Student: The target is a Barstar (barnase inhibitor) domain-containing protein from Chitinimonas.

Target sequence: MPLIRIEFVNVSQVEDFYEQLEGQLELDYEMGHSLDAVYDVLTDTEGTIELVWHDAGFSRVALGDWFLRVMDVLNIVSTERDDLTVTLD

Starting nanobody, numbered sequentially along the chain: EVQLVESGGGVVQPGGSLRLSCAASGFDIIGYRMEWVRQAPGKGPEWVSSIRGRRGRTLYADSVKGRFTISRDNSKNTLYLQMNSLRPEDTALYYCARGAGRFDFFDDNPYDYSSQGTLVTVSS

Predicted structure:
């Protein structure tokens, strides 16, 4: 099974998250820029996913409540598959 | 500009069939959760069916399960609802909608775009 490593760096706006996620997934289509789409792409991706969010504390402040919402999505996916890990640095 | 245009409504006898279409422009439907919603006279909106993800995972309301089939043709950017074994209680305005995200807790409407609707009347 492939190992897919996704690293978020310097995420200070919602669009930074979508652009970095889409850019590190090898999709054959344009993903939507919505939390539903994040759930879909992460649940559709085969292989082990290691997601590292660098400077997450900075992102939490910059993104506000949206950060909590995307964390909820990541938590839900983590409960539905056992090969997704999320590290907040 | 995002647009959703539906067609295919009409009058049909109980037991009959109709196929609804929803042509999307301004975005790729494969990238979003897409849904059919209906609203019967005097009632609030009722979710009917959804399709999501690259593989096209489908879900149905219990009231239509086994009779309705949601599908999409990504090359035509079009969503479909095949309605079989229609009943008078299926009479409603049917519209398609693009999901805004079930994780957007600040939006009481889970859809950011919807079509105007097409009337389906099932009459004896």
């Amino acid at each position: 099974m492939p190992l897919i490593r996704i690293e978020f760096v310097n995420v200070s706006q919602v669009e930074d998250f979508y652009e970095q996620l889409e850019g590190q997934l090898e999709l054959d289509y344009e993903m939507g820029h919505s939390l539903d789409a994040v759930y879909d792409v992460l649940t559709d991706t085969e292989g082990t996913i290691e997601l590292v969010w660098h400077d997450a504390g900075f992102s939490r402040v910059a993104l506000g409540d949206w950060f909590l919402r995307v964390m909820d999505v990541l938590n839900i996916v983590s409960t539905e598959r056992d090969d997704l890990t999320v590290t907040l640095d | 500009e995002v647009q959703l245009v539906e067609s295919g409504g009409g009058v049909v006898q109980p037991g009959g069939s109709l196929r609804l279409s929803c042509a999307a422009s301004g975005f790729d439907i494969i990238g979003y959760r897409m849904e059919w919603v209906r609203q019967a006279p005097g009632k609030g909106p009722e979710w009917v069916s959804s399709i999501r993800g690259r593989r096209g995972r489908t879900l149905y309301a219990d009231s239509v399960k086994g009779r309705f089939t949601i599908s999409r043709d990504n090359s035509k950017n079009t969503l479909y609802l095949q309605m079989n074994s229609l009943r008078p209680e299926d009479t409603a305005l049917y519209y398609c909608a693009r999901g805004a995200g079930r994780f957007d807790f600040f939006d009481d409407n889970p859809y950011d775009y919807s079509s105007q609707g097409t009337l389906v009347t099932v009459s004896s």

Tutor: Every effect here rests on how a structure prediction rates the interface, so structures and outcomes alike are computed, not measured.

Student: What do the binder edits R54Q and G101F do in round 1?

Tutor: Predicted affinity falls. Binder R54, in CDR2, forms a salt bridge with target D28, rests against Y29 and hydrogen-bonds to D44 through its backbone. G101 makes a backbone hydrogen bond to target D36. Lost charge or added bulk could be responsible, but the variant cannot be placed reliably.

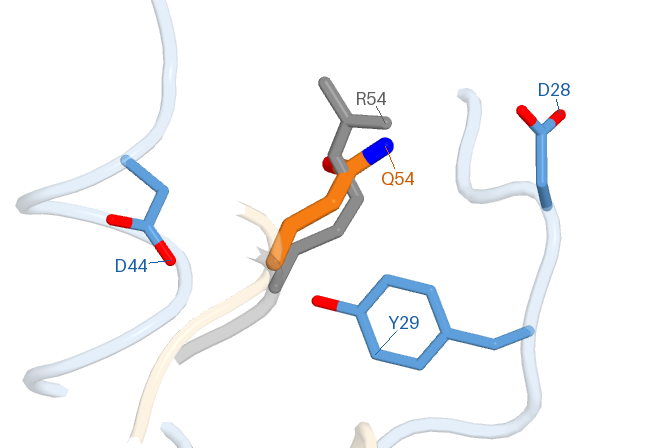
R54Q near target D28, Y29 and D44, with the old side chain gray, the new one orange and target residues blue. Throughout, dashed lines are the polar contacts of just the one model drawn; some don't hold up in repeat predictions, and the text doesn't count them.

Student: How about G31L with G101Y in round 2?

Tutor: The predicted effect is negative. Binder G31, in CDR1, hydrogen-bonds to target G32, backbone to backbone. Such a close approach may leave little room for a side chain, though two glycines change together and the new pose is uncertain.

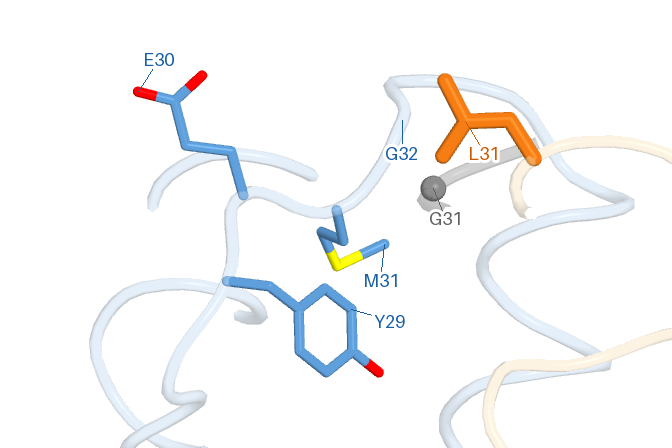
G31L beside target Y29, E30, M31 and G32.

Student: Round 3 pairs G101L with F105M. What happens?

Tutor: The pair is predicted to destabilize the complex. Binder F105 only grazes target R69 and D72, while G101 holds its backbone against D36. No dependable pose emerges. Every bulky replacement of G101 accompanies a loss, which suggests limited space, but none comes alone.

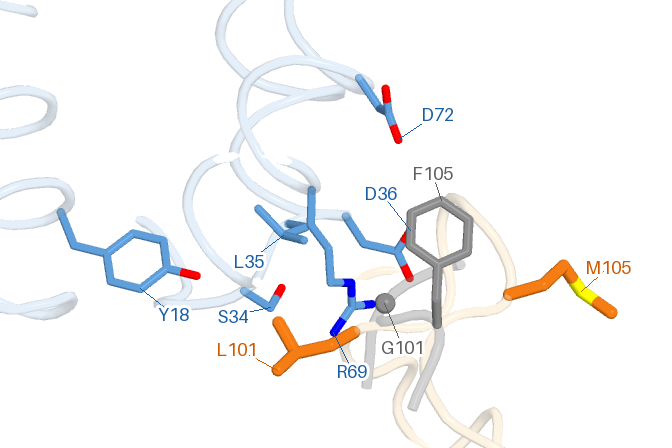
G101L and F105M with target L35, D36, R69 and D72.

Student: And I30W with G53N in round 4?

Tutor: That is a predicted loss. Binder I30, in CDR1, lies against target Y29, and G53, in CDR2, sits just within reach of D40 and D44. Both edits enlarge the residue, so crowding is plausible, although the new contacts are unresolved.

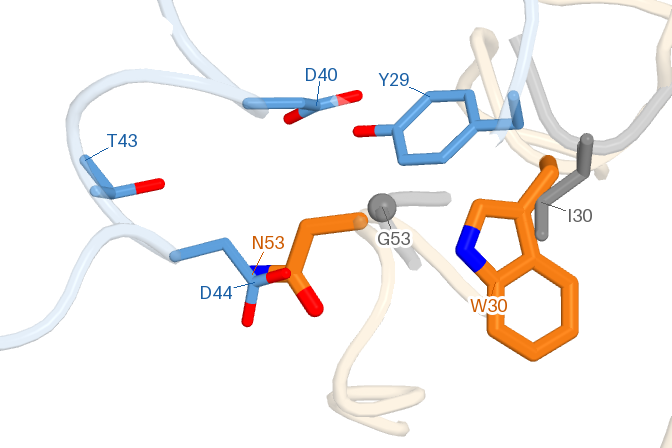
G53N and I30W with target Y29, D40, T43 and D44.

Student: What follows from Y32L and F106K in round 5?

Tutor: Predicted affinity falls. Binder Y32, in CDR1, covers target G32, and F106 leans on target R69. Both aromatic rings go, and lysine could bring a positive charge near that arginine. Without a trustworthy pose, either explanation remains a guess.

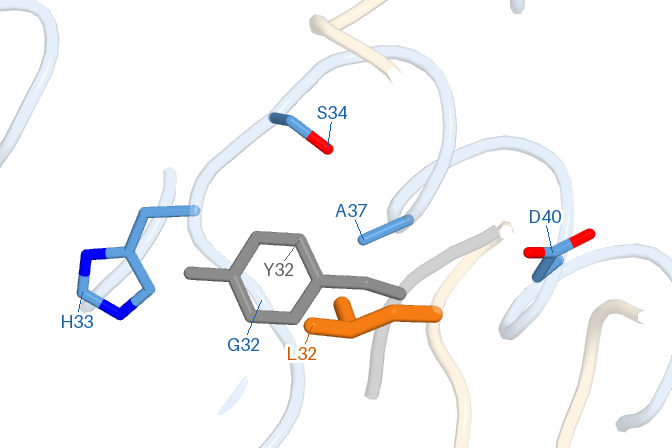
Y32L laid onto the earlier design's pose, near target G32, H33 and S34.

Student: Round 6 brings G53Y and D104M. How do they fare?

Tutor: Their predicted effect is negative, so the starting nanobody remains the best design so far. Binder D104 forms a salt bridge with target R69, which methionine cannot make. Tyrosine at 53 may also crowd target D40 and D44, but the variant's placement is unclear.

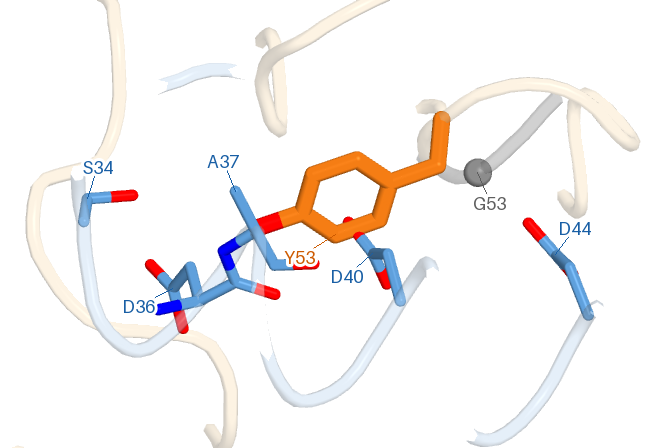
G53Y laid onto the earlier design's pose, near target D36, D40 and D44.

Student: What does R102F do alone in round 7?

Tutor: Predicted affinity rises, and the edit is carried forward. Binder R102 hydrogen-bonds to target D36 through its backbone, with no salt bridge, and F102 only brushes D36. These contacts do not explain the gain, though a ring may suit the nearby nonpolar surface better than a charge does.

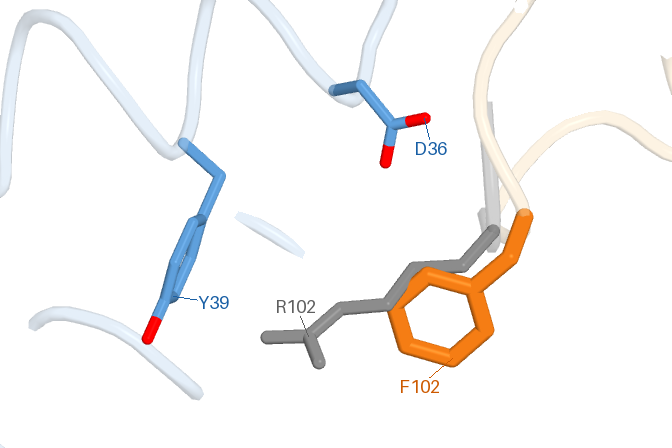
R102F beside target D36 and Y39.

Student: And I30Q in round 8?

Tutor: It is a predicted gain, so Q30 joins F102 in the best design so far. Glutamine lies against target Y29, just as isoleucine does. Its polar tip may be more comfortable at a partly exposed site, but the contacts show no clear cause.

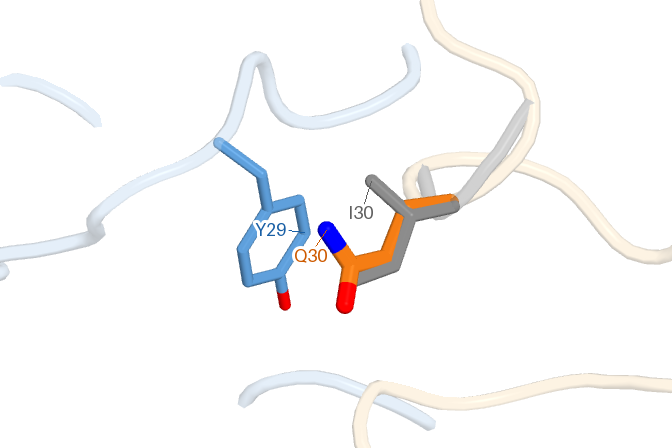
I30Q next to target Y29.

Student: Round 9 combines F102M and F103I. What is the result?

Tutor: Predicted affinity is essentially unchanged, and neither edit is kept. In the best design so far, F102 now nestles against target L35, D36, Y39, V73 and I76, a largely hydrophobic patch, while the backbone of F103 bonds to D36. In the variant, M102 contacts L35 and R69, and I103 takes over Y39. The two nonpolar replacements appear to share the work.

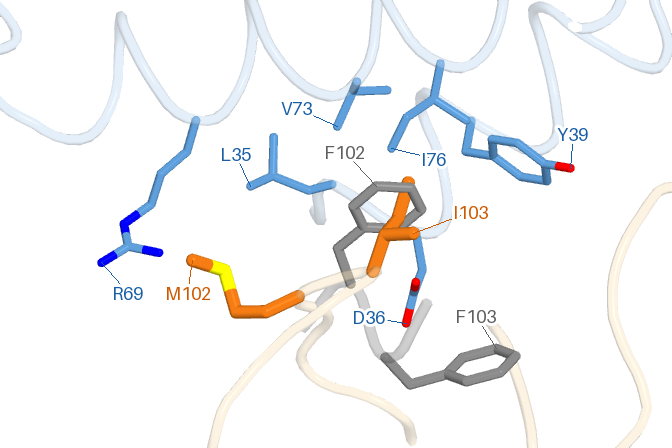
F102M and F103I among target L35, D36, Y39, R69, V73 and I76.

Student: What about G31N with F102R in round 10?

Tutor: Predicted affinity falls sharply. Restoring arginine removes the binder's ring from the target's hydrophobic patch, and asparagine adds bulk where G31 meets the backbone of target G32. Either could hurt, and there is no reliable pose to tell them apart.

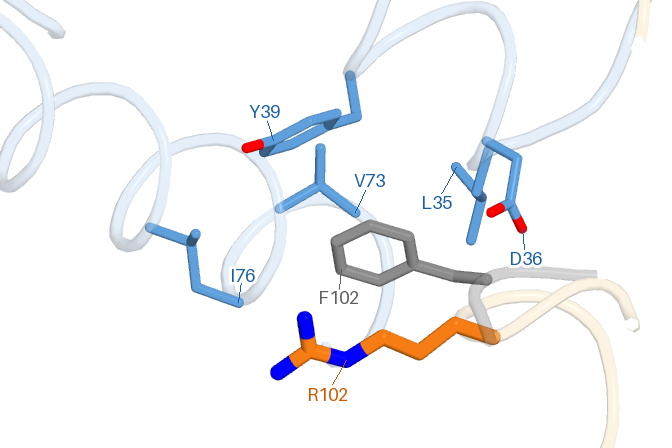
F102R with target L35, D36, Y39, V73 and I76.

Student: How does Y32S fare in round 11?

Tutor: It is a large predicted loss. Binder Y32 lies over target G32 and hydrogen-bonds to the backbone of target H33. Serine retains a hydroxyl but is probably too short to do both jobs, and the variant has no well-defined placement.

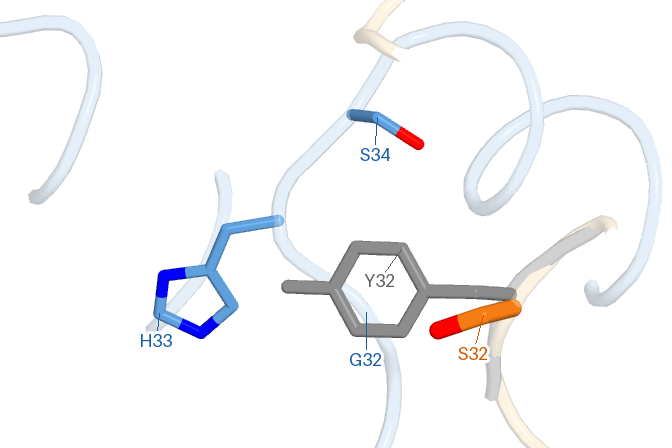
Y32S laid onto the earlier design's pose, beside target G32, H33 and S34.

Student: Round 12 has Y32N and R57G. What do they do?

Tutor: They are predicted to destabilize the complex greatly. Binder N32 hardly reaches target G32, and glycine at 57, in CDR2, gives up a salt bridge to target D40. Elsewhere, G101 loses its bond to target D36, and F102 leaves L35 and Y39. New contacts from R52 to the D36 backbone and from F103 to V73 apparently cannot compensate.

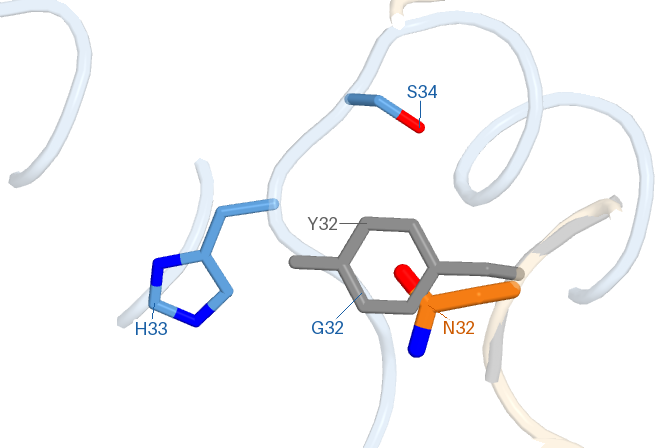
Y32N beside target G32, H33 and S34.

Student: And R33H in round 13?

Tutor: The predicted effect is negative. Binder R33, in CDR1, forms a salt bridge with target D36, whereas the shorter, mostly neutral histidine makes no lasting contact. G101 again loses D36, and F102 trades L35 and Y39 for a backbone bond to D36, while F103 picks up target L35 and R69. The salt bridge may help keep this neighbouring stretch in position.

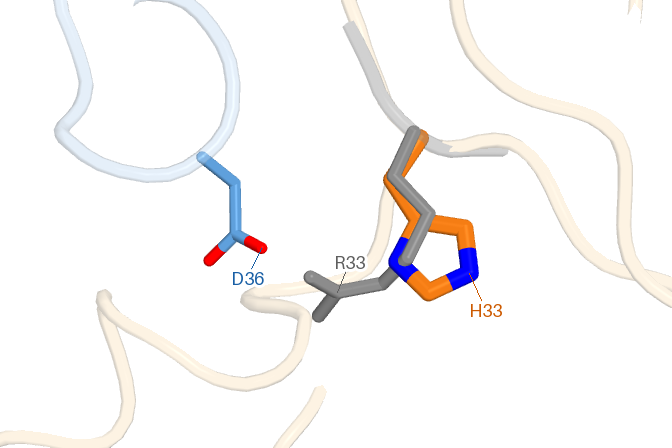
R33H near target D36.

Student: What does G31F do in round 14?

Tutor: Predicted affinity falls steeply. No convincing pose remains to show the backbone bond to target G32. Because this edit stands alone, it points directly at binder position 31, where glycine's small size or backbone flexibility probably permits the close approach.

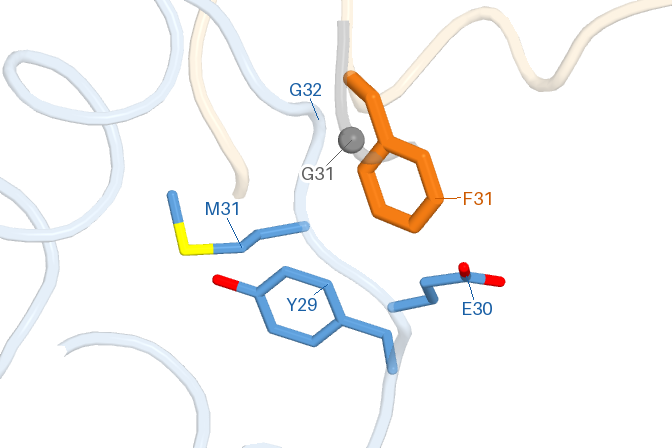
G31F beside target Y29, E30, M31 and G32.

Student: Round 15 pairs G31N with F105P. What happens?

Tutor: The predicted effect is strongly negative. Besides altering the glycine that faces target G32, the pair removes the F105 ring, which now rests on target I76. Proline also constrains the backbone. The resulting arrangement is uncertain, as is each edit's share.

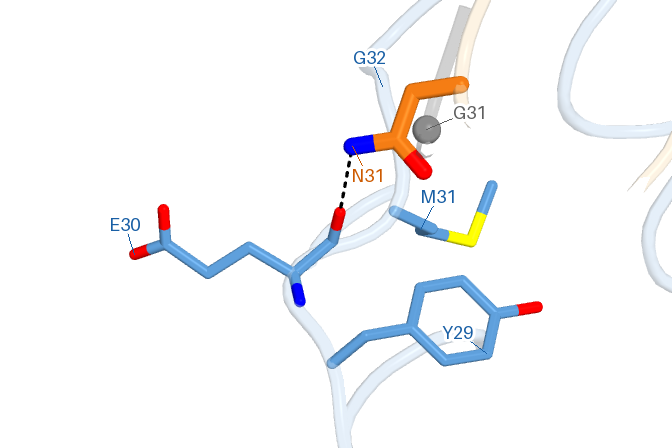
G31N with target Y29 through G32.

Student: How about G31Q and G53R in round 16?

Tutor: They bring a heavy predicted loss. Arginine at binder position 53 might seem suited to nearby target D40 and D44, but charge helps only if the side chain fits. The pose is unresolved, and replacing G31 could account for the loss by itself.

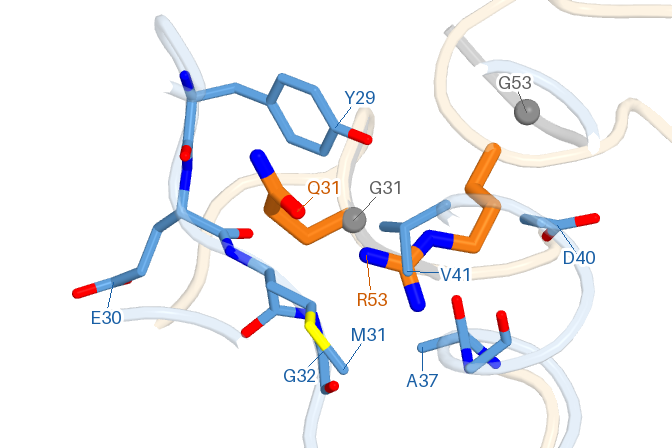
G53R and G31Q laid onto the earlier design's pose, near target Y29, G32, A37 and D40.

Student: What comes of the binder edits D28K and R33K in round 17?

Tutor: They are predicted to stabilize the complex, and both are kept. Binder D28, in CDR1, touches target E30 and bonds to its backbone, putting two acids together. K28 keeps the contact without that bond, and its opposite charge plausibly suits E30. K33 preserves the salt bridge to target D36 and also lies against it. The gain comes despite binder R55 losing a salt bridge to target D44, and neither edit can take sole credit.

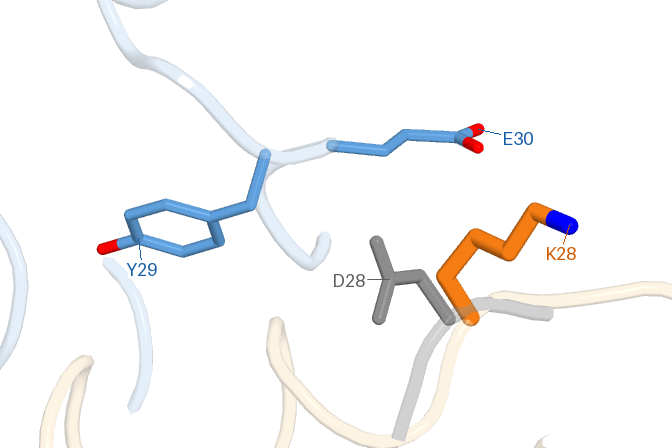
D28K near target Y29 and E30.

Student: And R55N with F103T in round 18?

Tutor: Predicted affinity rises, and both enter the best design so far. Binder R55, in CDR2, now pairs with target E46, while N55 has no persistent partner. F103 rests on target I76, whereas T103 merely skims D36. Losing contacts does not explain a gain, but it suggests that these two are dispensable.

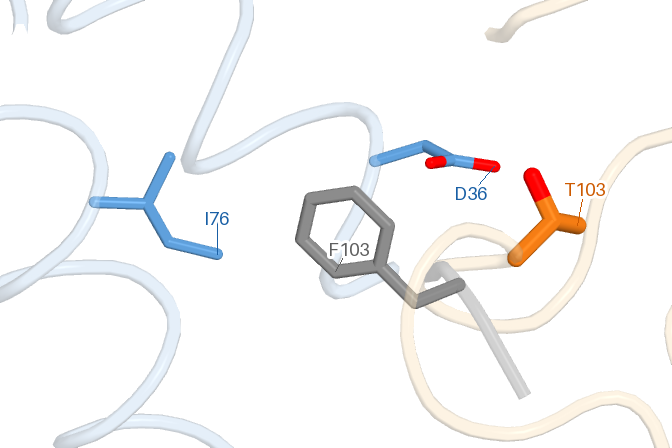
F103T with target D36 and I76.

Student: Round 19 combines R52N and F102L. How does that fare?

Tutor: It is a large predicted loss, so neither edit stays. Binder R52, in CDR2, forms salt bridges with target D36 and D40, which neutral asparagine cannot replace. Leucine may also cover less of target L35, Y39, V73 and I76 than F102 does. Since methionine at 102 is tolerated alongside F103I, the lost charge is a reasonable suspect, but no reliable pose confirms it.

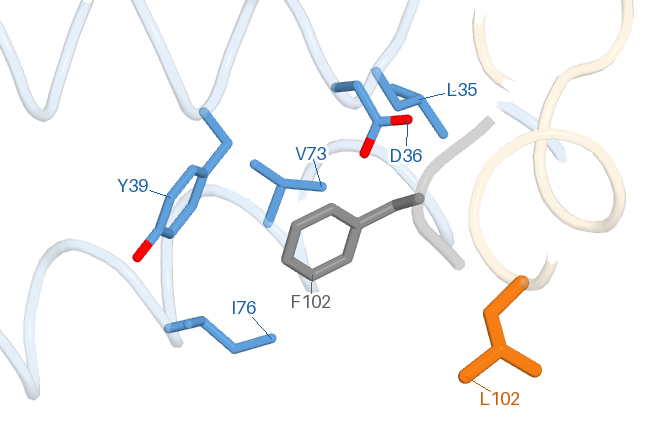
F102L laid onto the earlier design's pose, among target L35, D36, Y39, V73 and I76.

Student: Which design ranks best overall?

Tutor: The one from round 18, carrying D28K, I30Q, R33K, R55N, R102F and F103T. Its predicted affinity is far above that of the start, and its interface is modelled with confidence.

Final sequence: EVQLVESGGGVVQPGGSLRLSCAASGFKIQGYKMEWVRQAPGKGPEWVSSIRGRNGRTLYADSVKGRFTISRDNSKNTLYLQMNSLRPEDTALYYCARGAGFTDFFDDNPYDYSSQGTLVTVSS

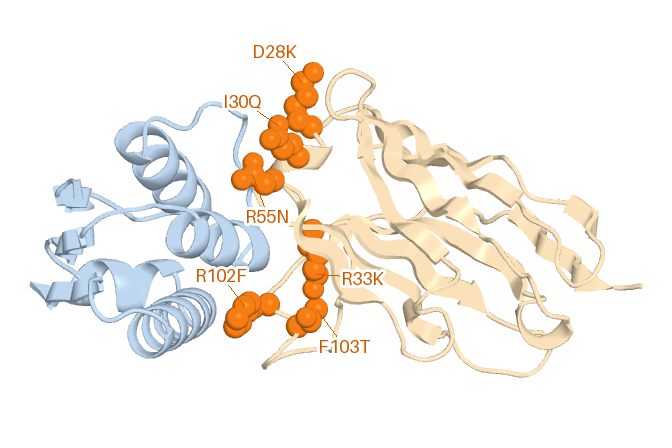
The whole final complex, with the target pale blue, the binder pale orange and side chains that differ from the start as orange spheres.

Student: So what does this target want from a binder?

Tutor: The predictions favor positive side chains facing its acidic surface: binder K33 at target D36, R52 at D36 and D40, R54 at D28, R57 at D40 and D44, and K28 beside E30. They also favor a large nonpolar residue at binder position 102, with phenylalanine covering target L35, Y39, V73 and I76. Binder F105 and F106 add contacts with I76 and R69.

Against the target loop from Y29 to H33, they favor binder Q30, G31 and Y32. Smaller polar residues at 55 and 103 do well together, so not every salt bridge or ring is needed. The clearest things to avoid are a side chain at 31, a small replacement for Y32 and histidine at 33. Bulk at 53 or 101 and neutral residues at 52, 54 or 57 also look unfavorable, though that evidence comes only from paired edits.